Designing a minibinder against a Vibrionaceae antirepressor domain protein

The target is an antirepressor protein C-terminal domain-containing protein from Vibrionaceae, possibly just one domain of it: MLKLNPYLTSIIKAMQDGHWFEQCADYRVTHTSFIGSRGFNIKLNHRTVFKLFREGLITYQTIYPYGVKRYVFELTQEGRALNVSNH

The binder is a helical miniprotein of 88 residues, starting from this sequence: SLDERIFEKFKNEVFNLVPEEIKRELKEAGRKGDKYLLAQTQTKLYNFIQSSPRVQNLIKKYSKILRVEEDLLTALLEAAVTEAAINQ

Backbone model:
Amino acid sequence: MLKLNPYLTSIIKAMQDGHWFEQCADYRVTHTSFIGSRGFNIKLNHRTVFKLFREGLITYQTIYPYGVKRYVFELTQEGRALNVSNH
Amino acid sequence: SLDERIFEKFKNEVFNLVPEEIKRELKEAGRKGDKYLLAQTQTKLYNFIQSSPRVQNLIKKYSKILRVEEDLLTALLEAAVTEAAINQ
């Protein structure tokens, strides 16, 4: 059973509340950082995204706004159902 | 986890192939907080990763090991290399 530290818990809670984050996957953009939806103030890094993805808690959709490839990360069914501890 | 350790090994192998000038520029951009230099240098990193046969072979290898689509793995790699260069 995955045990979330407070940092990971805050990310999951925010996403359960409707937040998401993106990564631009196209070389025509000048950075590869993760950008959260409005009000998503938690700093993300590749280790966190990889961990959440490998634990099955997040997934992504590929979109092409104006021809620019982006990954939009969202909770899986497992991630949406996860009972995040208040402890 | 084992997968996190494998990803770290993958990132280190690619990091060692990245030209030193790119790594130095990334570190300088991070130290100065220079977003313009960071953007320019990340573009150089992207172009290197896309054009290097050795890096592309590593991406193919680790995509199979980690069971992650090559495009997503490449995006995660770029972020990881950038972070490592800034913190070197």

The site on the target spans a helix bearing His46, Arg47, Phe50, Phe53 and Arg54, strands bearing Tyr60, Tyr71 and Phe73, and a loop region from Tyr27 to Ser33. All structures and outcomes here are computed predictions, untested by experiment. Every replacement is in the binder, and each candidate is built on and compared with the best design so far.

The first candidate combines Tyr46Gln and Asp71Ile. Tyr46, in helix 3, rests against target Tyr27, while Asp71, in helix 5, forms a salt bridge with target Lys69 and a backbone hydrogen bond with Tyr71. The pair comes out far behind in the prediction. No reliable bound pose emerges, and either replacement could be responsible.

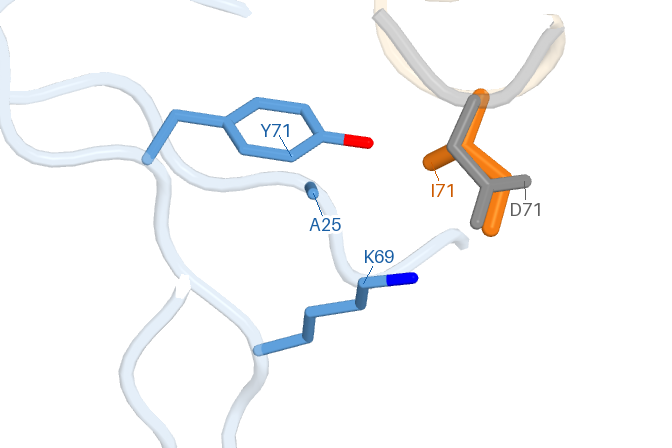
Asp71Ile near target Lys69 and Tyr71, with the old side chain gray, the new one orange and target residues blue. Each close-up shows one of several predicted models, with close polar atoms joined by dashes; only those that persist from model to model count as bonds in the text.

Next come Phe7Asn and Glu83Tyr. Phe7, in helix 1, lies against target His46 and Phe50, and Glu83, in helix 5, hydrogen-bonds to that same histidine. Together they are computed to be strongly unfavorable. The binder's placement becomes uncertain, perhaps because asparagine cannot cover the target's rings, although the tyrosine may also contribute.

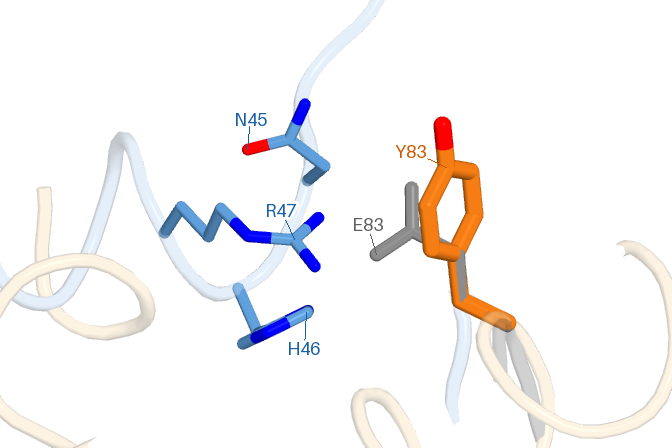
Glu83Tyr overlaid on the earlier design's pose, beside target Asn45, His46 and Arg47.

Ala39Thr and Ala75Leu enlarge two small residues. Ala39, in helix 3, touches target Thr30; Ala75, in helix 5, touches target Tyr71 and makes a backbone hydrogen bond to Gln23. The combination is predicted to diminish binding. The complex is poorly defined, so crowding is only a possible explanation.

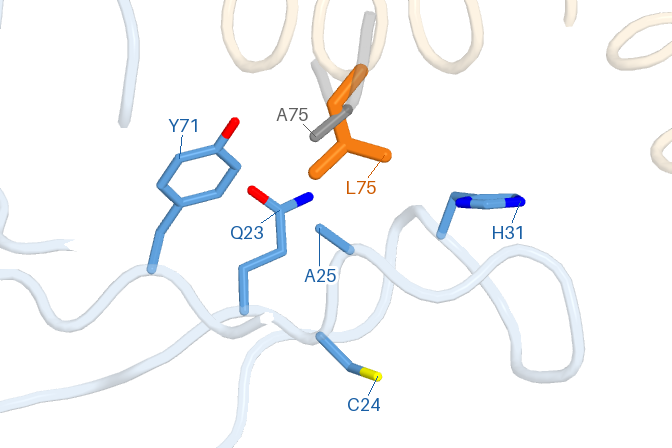
Ala75Leu among target Gln23, His31 and Tyr71.

In helix 5, Glu78Gln and Ala80Phe alter residues that contact target Thr32 and His46, respectively. The prediction is essentially unchanged, and neither is kept. Gln78 has no steady partner, while Phe80 still meets His46. Binder Lys11 gains a hydrogen bond to His46 and binder Val68 reaches target Phe53, but binder Glu4 leaves target Phe50, so gains and losses may cancel.

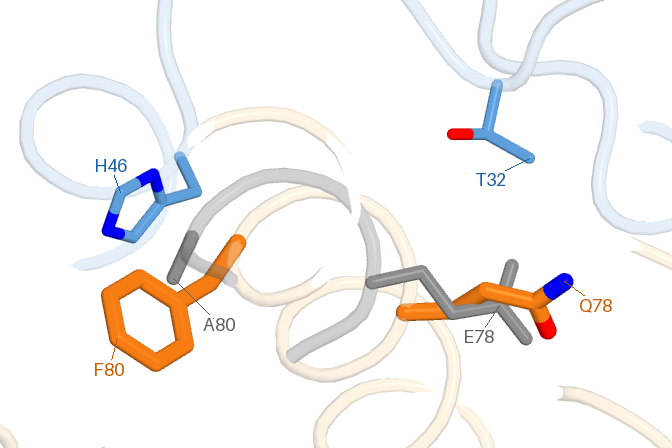
Ala80Phe and Glu78Gln with target Thr32 and His46.

Another candidate pairs Ala39Asn, at the contact with target Thr30, with Glu83Tyr, at the hydrogen bond to target His46. It falls far behind in the prediction, with no dependable pose. Both candidates containing Tyr83 fare badly, which casts suspicion on it without isolating it.

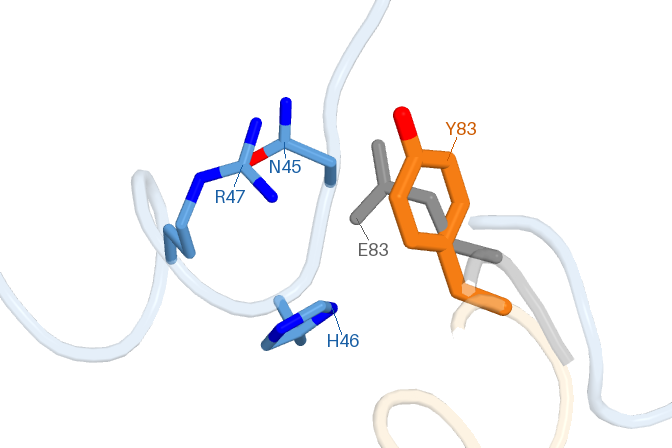
Glu83Tyr next to target Asn45, His46 and Arg47.

Glu8Tyr changes a helix 1 residue that only grazes target Arg47. It is computed to be unfavorable, and the binder cannot be placed with confidence. So slight a contact explains little, though a negative charge near the arginine may be useful.

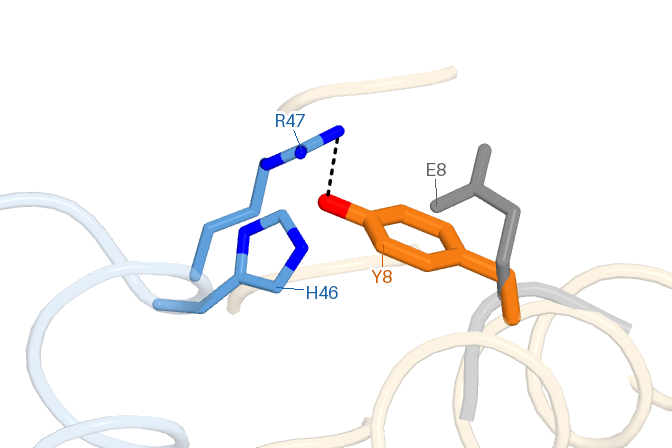
Glu8Tyr beside target His46 and Arg47.

Asp3Gln and Glu69Tyr each remove an acid. Asp3, in helix 1, touches target Phe50 and forms a salt bridge with Arg54; Glu69, in the loop before helix 5, hydrogen-bonds to target Tyr60. Predicted binding diminishes sharply, and no clear arrangement emerges. Losing the salt bridge is a plausible cost, inseparable here from the loop change.

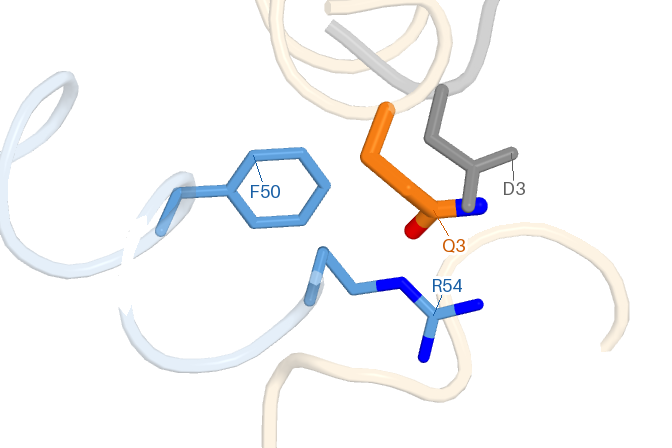
Asp3Gln superimposed on the earlier design's pose, with target Phe50 and Arg54.

Ala39Ser and Ala75Phe return to the alanines facing target Thr30 and Tyr71. This candidate comes out behind in the prediction, again without a trustworthy pose. As with threonine and leucine, one or both positions may lack room for a larger side chain.

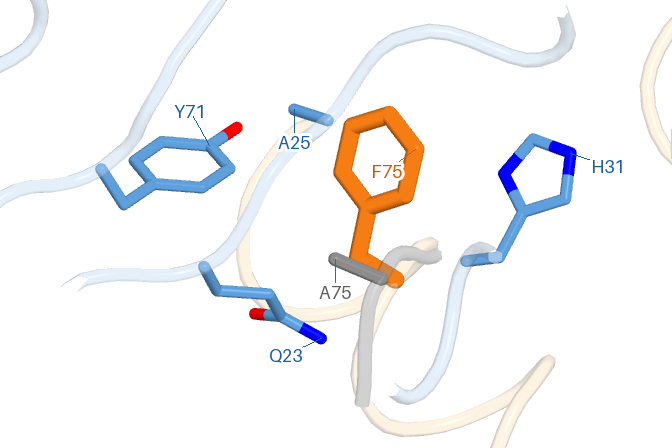
Ala75Phe among target Gln23, Ala25, His31 and Tyr71.

Glu4Leu and Glu69Pro follow, still on the starting design. Glu4, in helix 1, lies against target Phe50 and forms a salt bridge with Lys51, while Glu69 has its hydrogen bond to target Tyr60. The pair is predicted to boost binding greatly, and both are carried forward. Leu4 now contacts target Arg47 and Phe50, Pro69 sits against Phe53 and Tyr60, and binder Val68 settles onto target Phe50, Phe53 and Arg54. Broader nonpolar contact probably outweighs the polar interactions lost, which include those of binder Asp71 with Lys69 and binder Glu83 with His46.

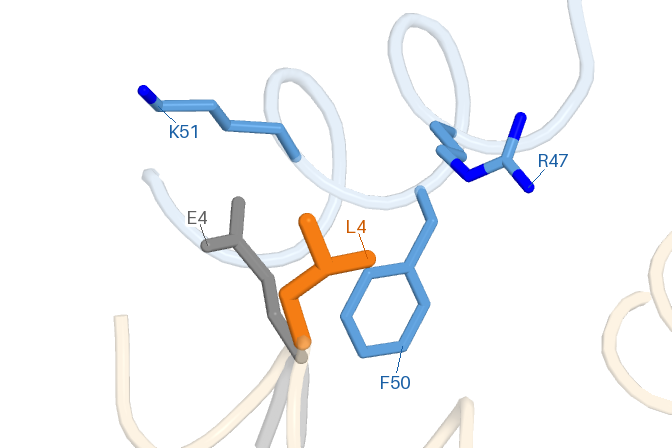
Glu4Leu with target Arg47, Phe50 and Lys51.

The next candidate carries Glu8Trp and Tyr46Met. In the best design so far, Glu8 forms a salt bridge with target Arg47, and Tyr46 still meets target Tyr27. The computed effect is highly unfavorable. Trp8 finds no lasting contact, though Met46 stays on Tyr27 and binder Leu38 and Gln42 reach target His31. The lost charge pair, the lost aromatic ring or both may account for it.

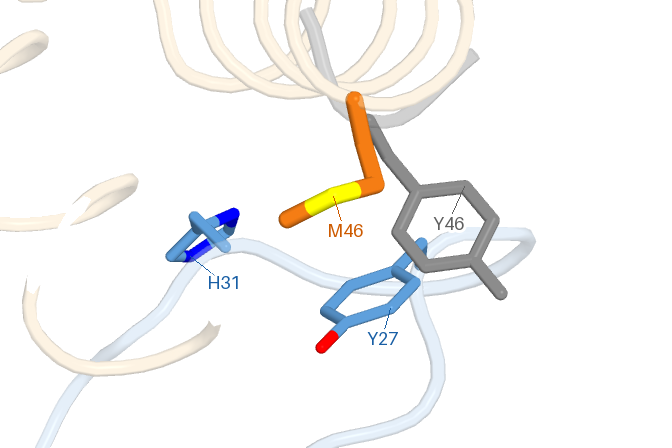
Tyr46Met near target Tyr27 and His31.

Pro69Lys changes only the loop residue lying on target Phe53 and Tyr60. In the prediction it lands far behind. Lys69 merely brushes Tyr60, and binder Val68 loses target Phe50 and Arg54, although the earlier polar interactions of binder Asp71 and Glu83 return. Proline itself therefore seems important, probably because its ring both covers aromatic surface and holds the loop in shape.

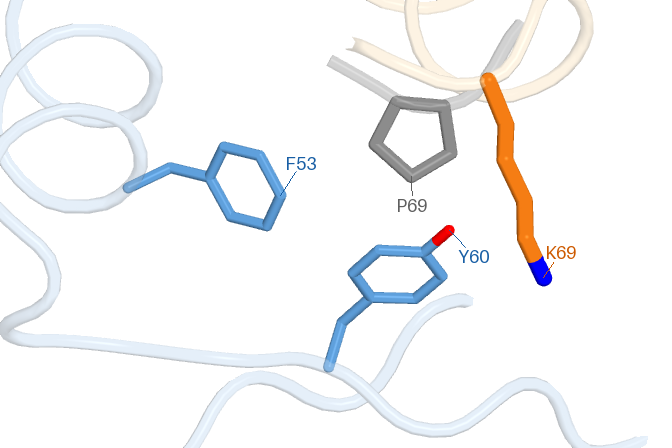
Pro69Lys beside target Phe53 and Tyr60.

Glu78Met replaces a helix 5 residue that now touches and hydrogen-bonds to target His31. It is computed to be favorable and joins the best design so far. Met78 lies against target Tyr27 instead. A flexible, nonpolar side chain likely suits that ring, whereas the polar glutamine tried earlier found no stable partner.

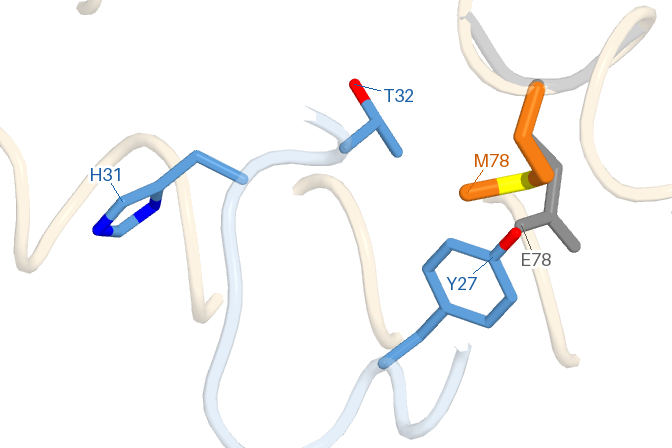
Glu78Met with target Tyr27, His31 and Thr32.

Lys35Ser shortens a helix 3 residue in marginal contact with target His31. The prediction stays about level, and lysine is retained. Serine scarcely reaches the histidine either, suggesting a peripheral position.

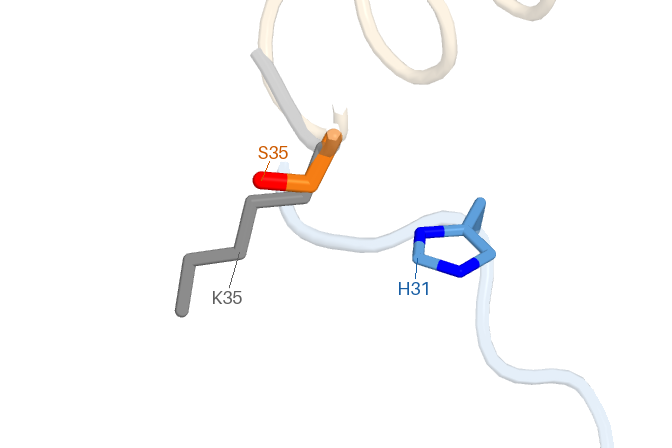
Lys35Ser near target His31.

Asp71Leu alters a residue that now hydrogen-bonds to target Tyr60 and nestles against both Tyr60 and Tyr71. It is predicted to diminish binding severely, leaving the pose unresolved. Leucine's side chain cannot make that hydrogen bond, and a need for a small polar residue would also fit the earlier candidate containing Ile71.

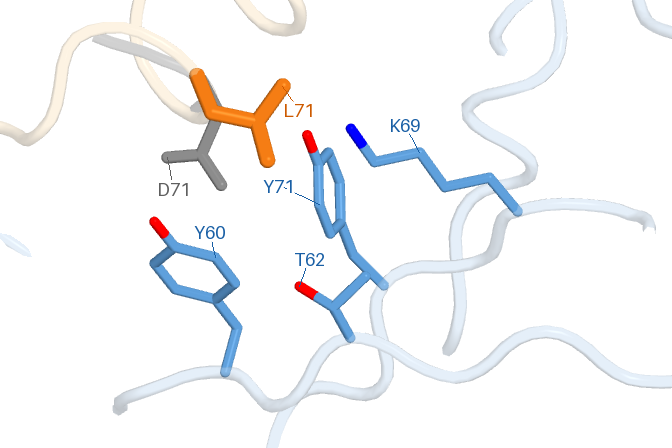
Asp71Leu laid over the earlier design's pose, with target Tyr60, Thr62, Lys69 and Tyr71.

Leu72Ile moves a branch point in the helix 5 side chain seated among target Phe53, Tyr60 and Phe73. The candidate comes out far behind in the prediction. Ile72 touches target Tyr60, Tyr71 and Phe73 but misses Phe53, and binder Pro69 loses Tyr60. Since both side chains are hydrophobic and equal in size, shape is the likely cause.

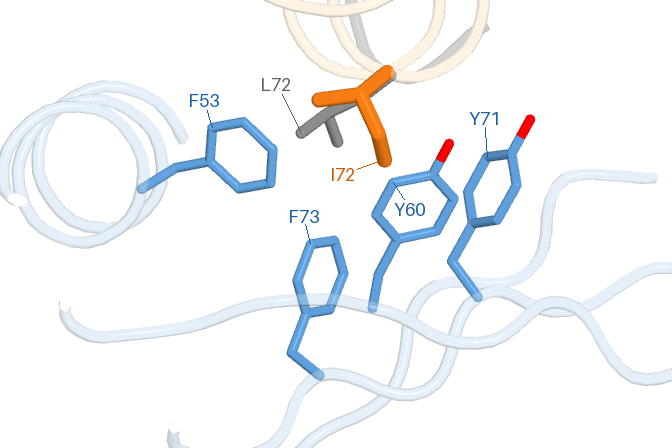
Leu72Ile among target Phe53, Tyr60, Tyr71 and Phe73.

Thr43Glu and Ala79Glu introduce two acids. Thr43, in helix 3, hydrogen-bonds to the backbone of target Tyr27, and Ala79, in helix 5, touches target His46. The pair comes out ahead in the prediction, and both are kept. Glu43 lies along target Tyr27 and Arg28, while Glu79 keeps His46, reaches Phe34 and hydrogen-bonds to Ser33. Longer reach may help at either position, but their contributions cannot be separated.

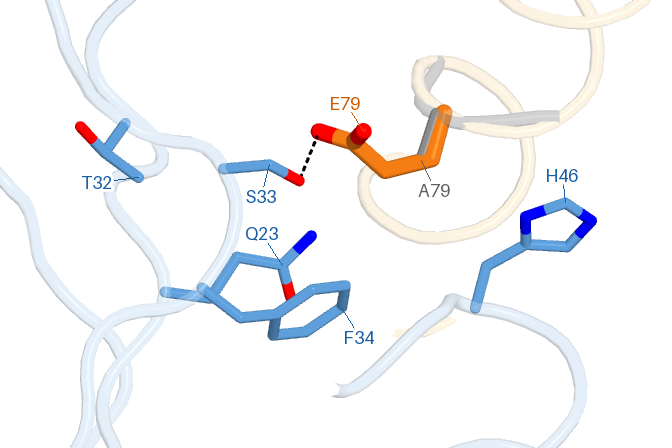
Ala79Glu with target Ser33, Phe34 and His46.

The best design overall carries Glu4Leu, Thr43Glu, Glu69Pro, Glu78Met and Ala79Glu. It has a confidently modelled interface and comes out far ahead of the start in the prediction: SLDLRIFEKFKNEVFNLVPEEIKRELKEAGRKGDKYLLAQTQEKLYNFIQSSPRVQNLIKKYSKILRVPEDLLTALLMEAVTEAAINQ

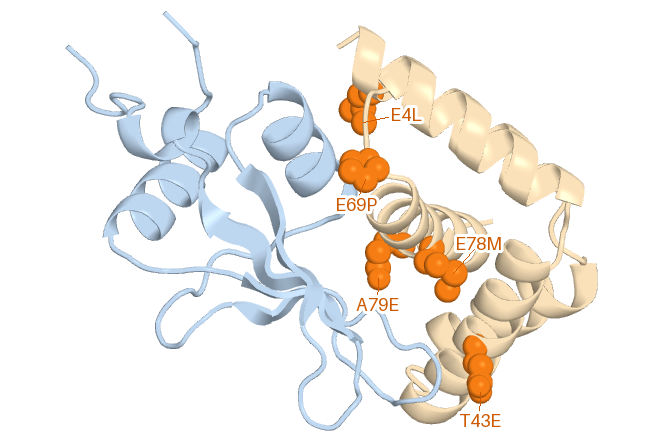
The whole final complex, with the target pale blue, the binder pale orange and side chains that differ from the start as orange spheres.

The predictions favor a binder that covers the target's aromatic surface with closely fitting nonpolar side chains. Binder Leu4, Phe7, Leu66, Val68 and Leu76 gather around target Phe50, while binder Pro69 and Leu72 meet target Phe53 and Tyr60. Single replacements support proline at 69, leucine at 72, aspartate at 71 for its hydrogen bond to target Tyr60, and methionine at 78 against target Tyr27.

Around this core, the favored design places acids near the target's basic and polar groups: binder Asp3 by Arg54, Glu8 and Glu83 by Arg47, Glu43 by Arg28, and Glu79 by Ser33. It also retains binder Tyr46 and the small Ala39 and Ala75. Most of these preferences rest on paired replacements and are less certain. The predictions argue against lysine at binder position 69, branched hydrophobic residues at 71, isoleucine at 72, enlarging 39 and 75 together, and aromatic rings in place of the glutamate at 8 or, more tentatively, 83.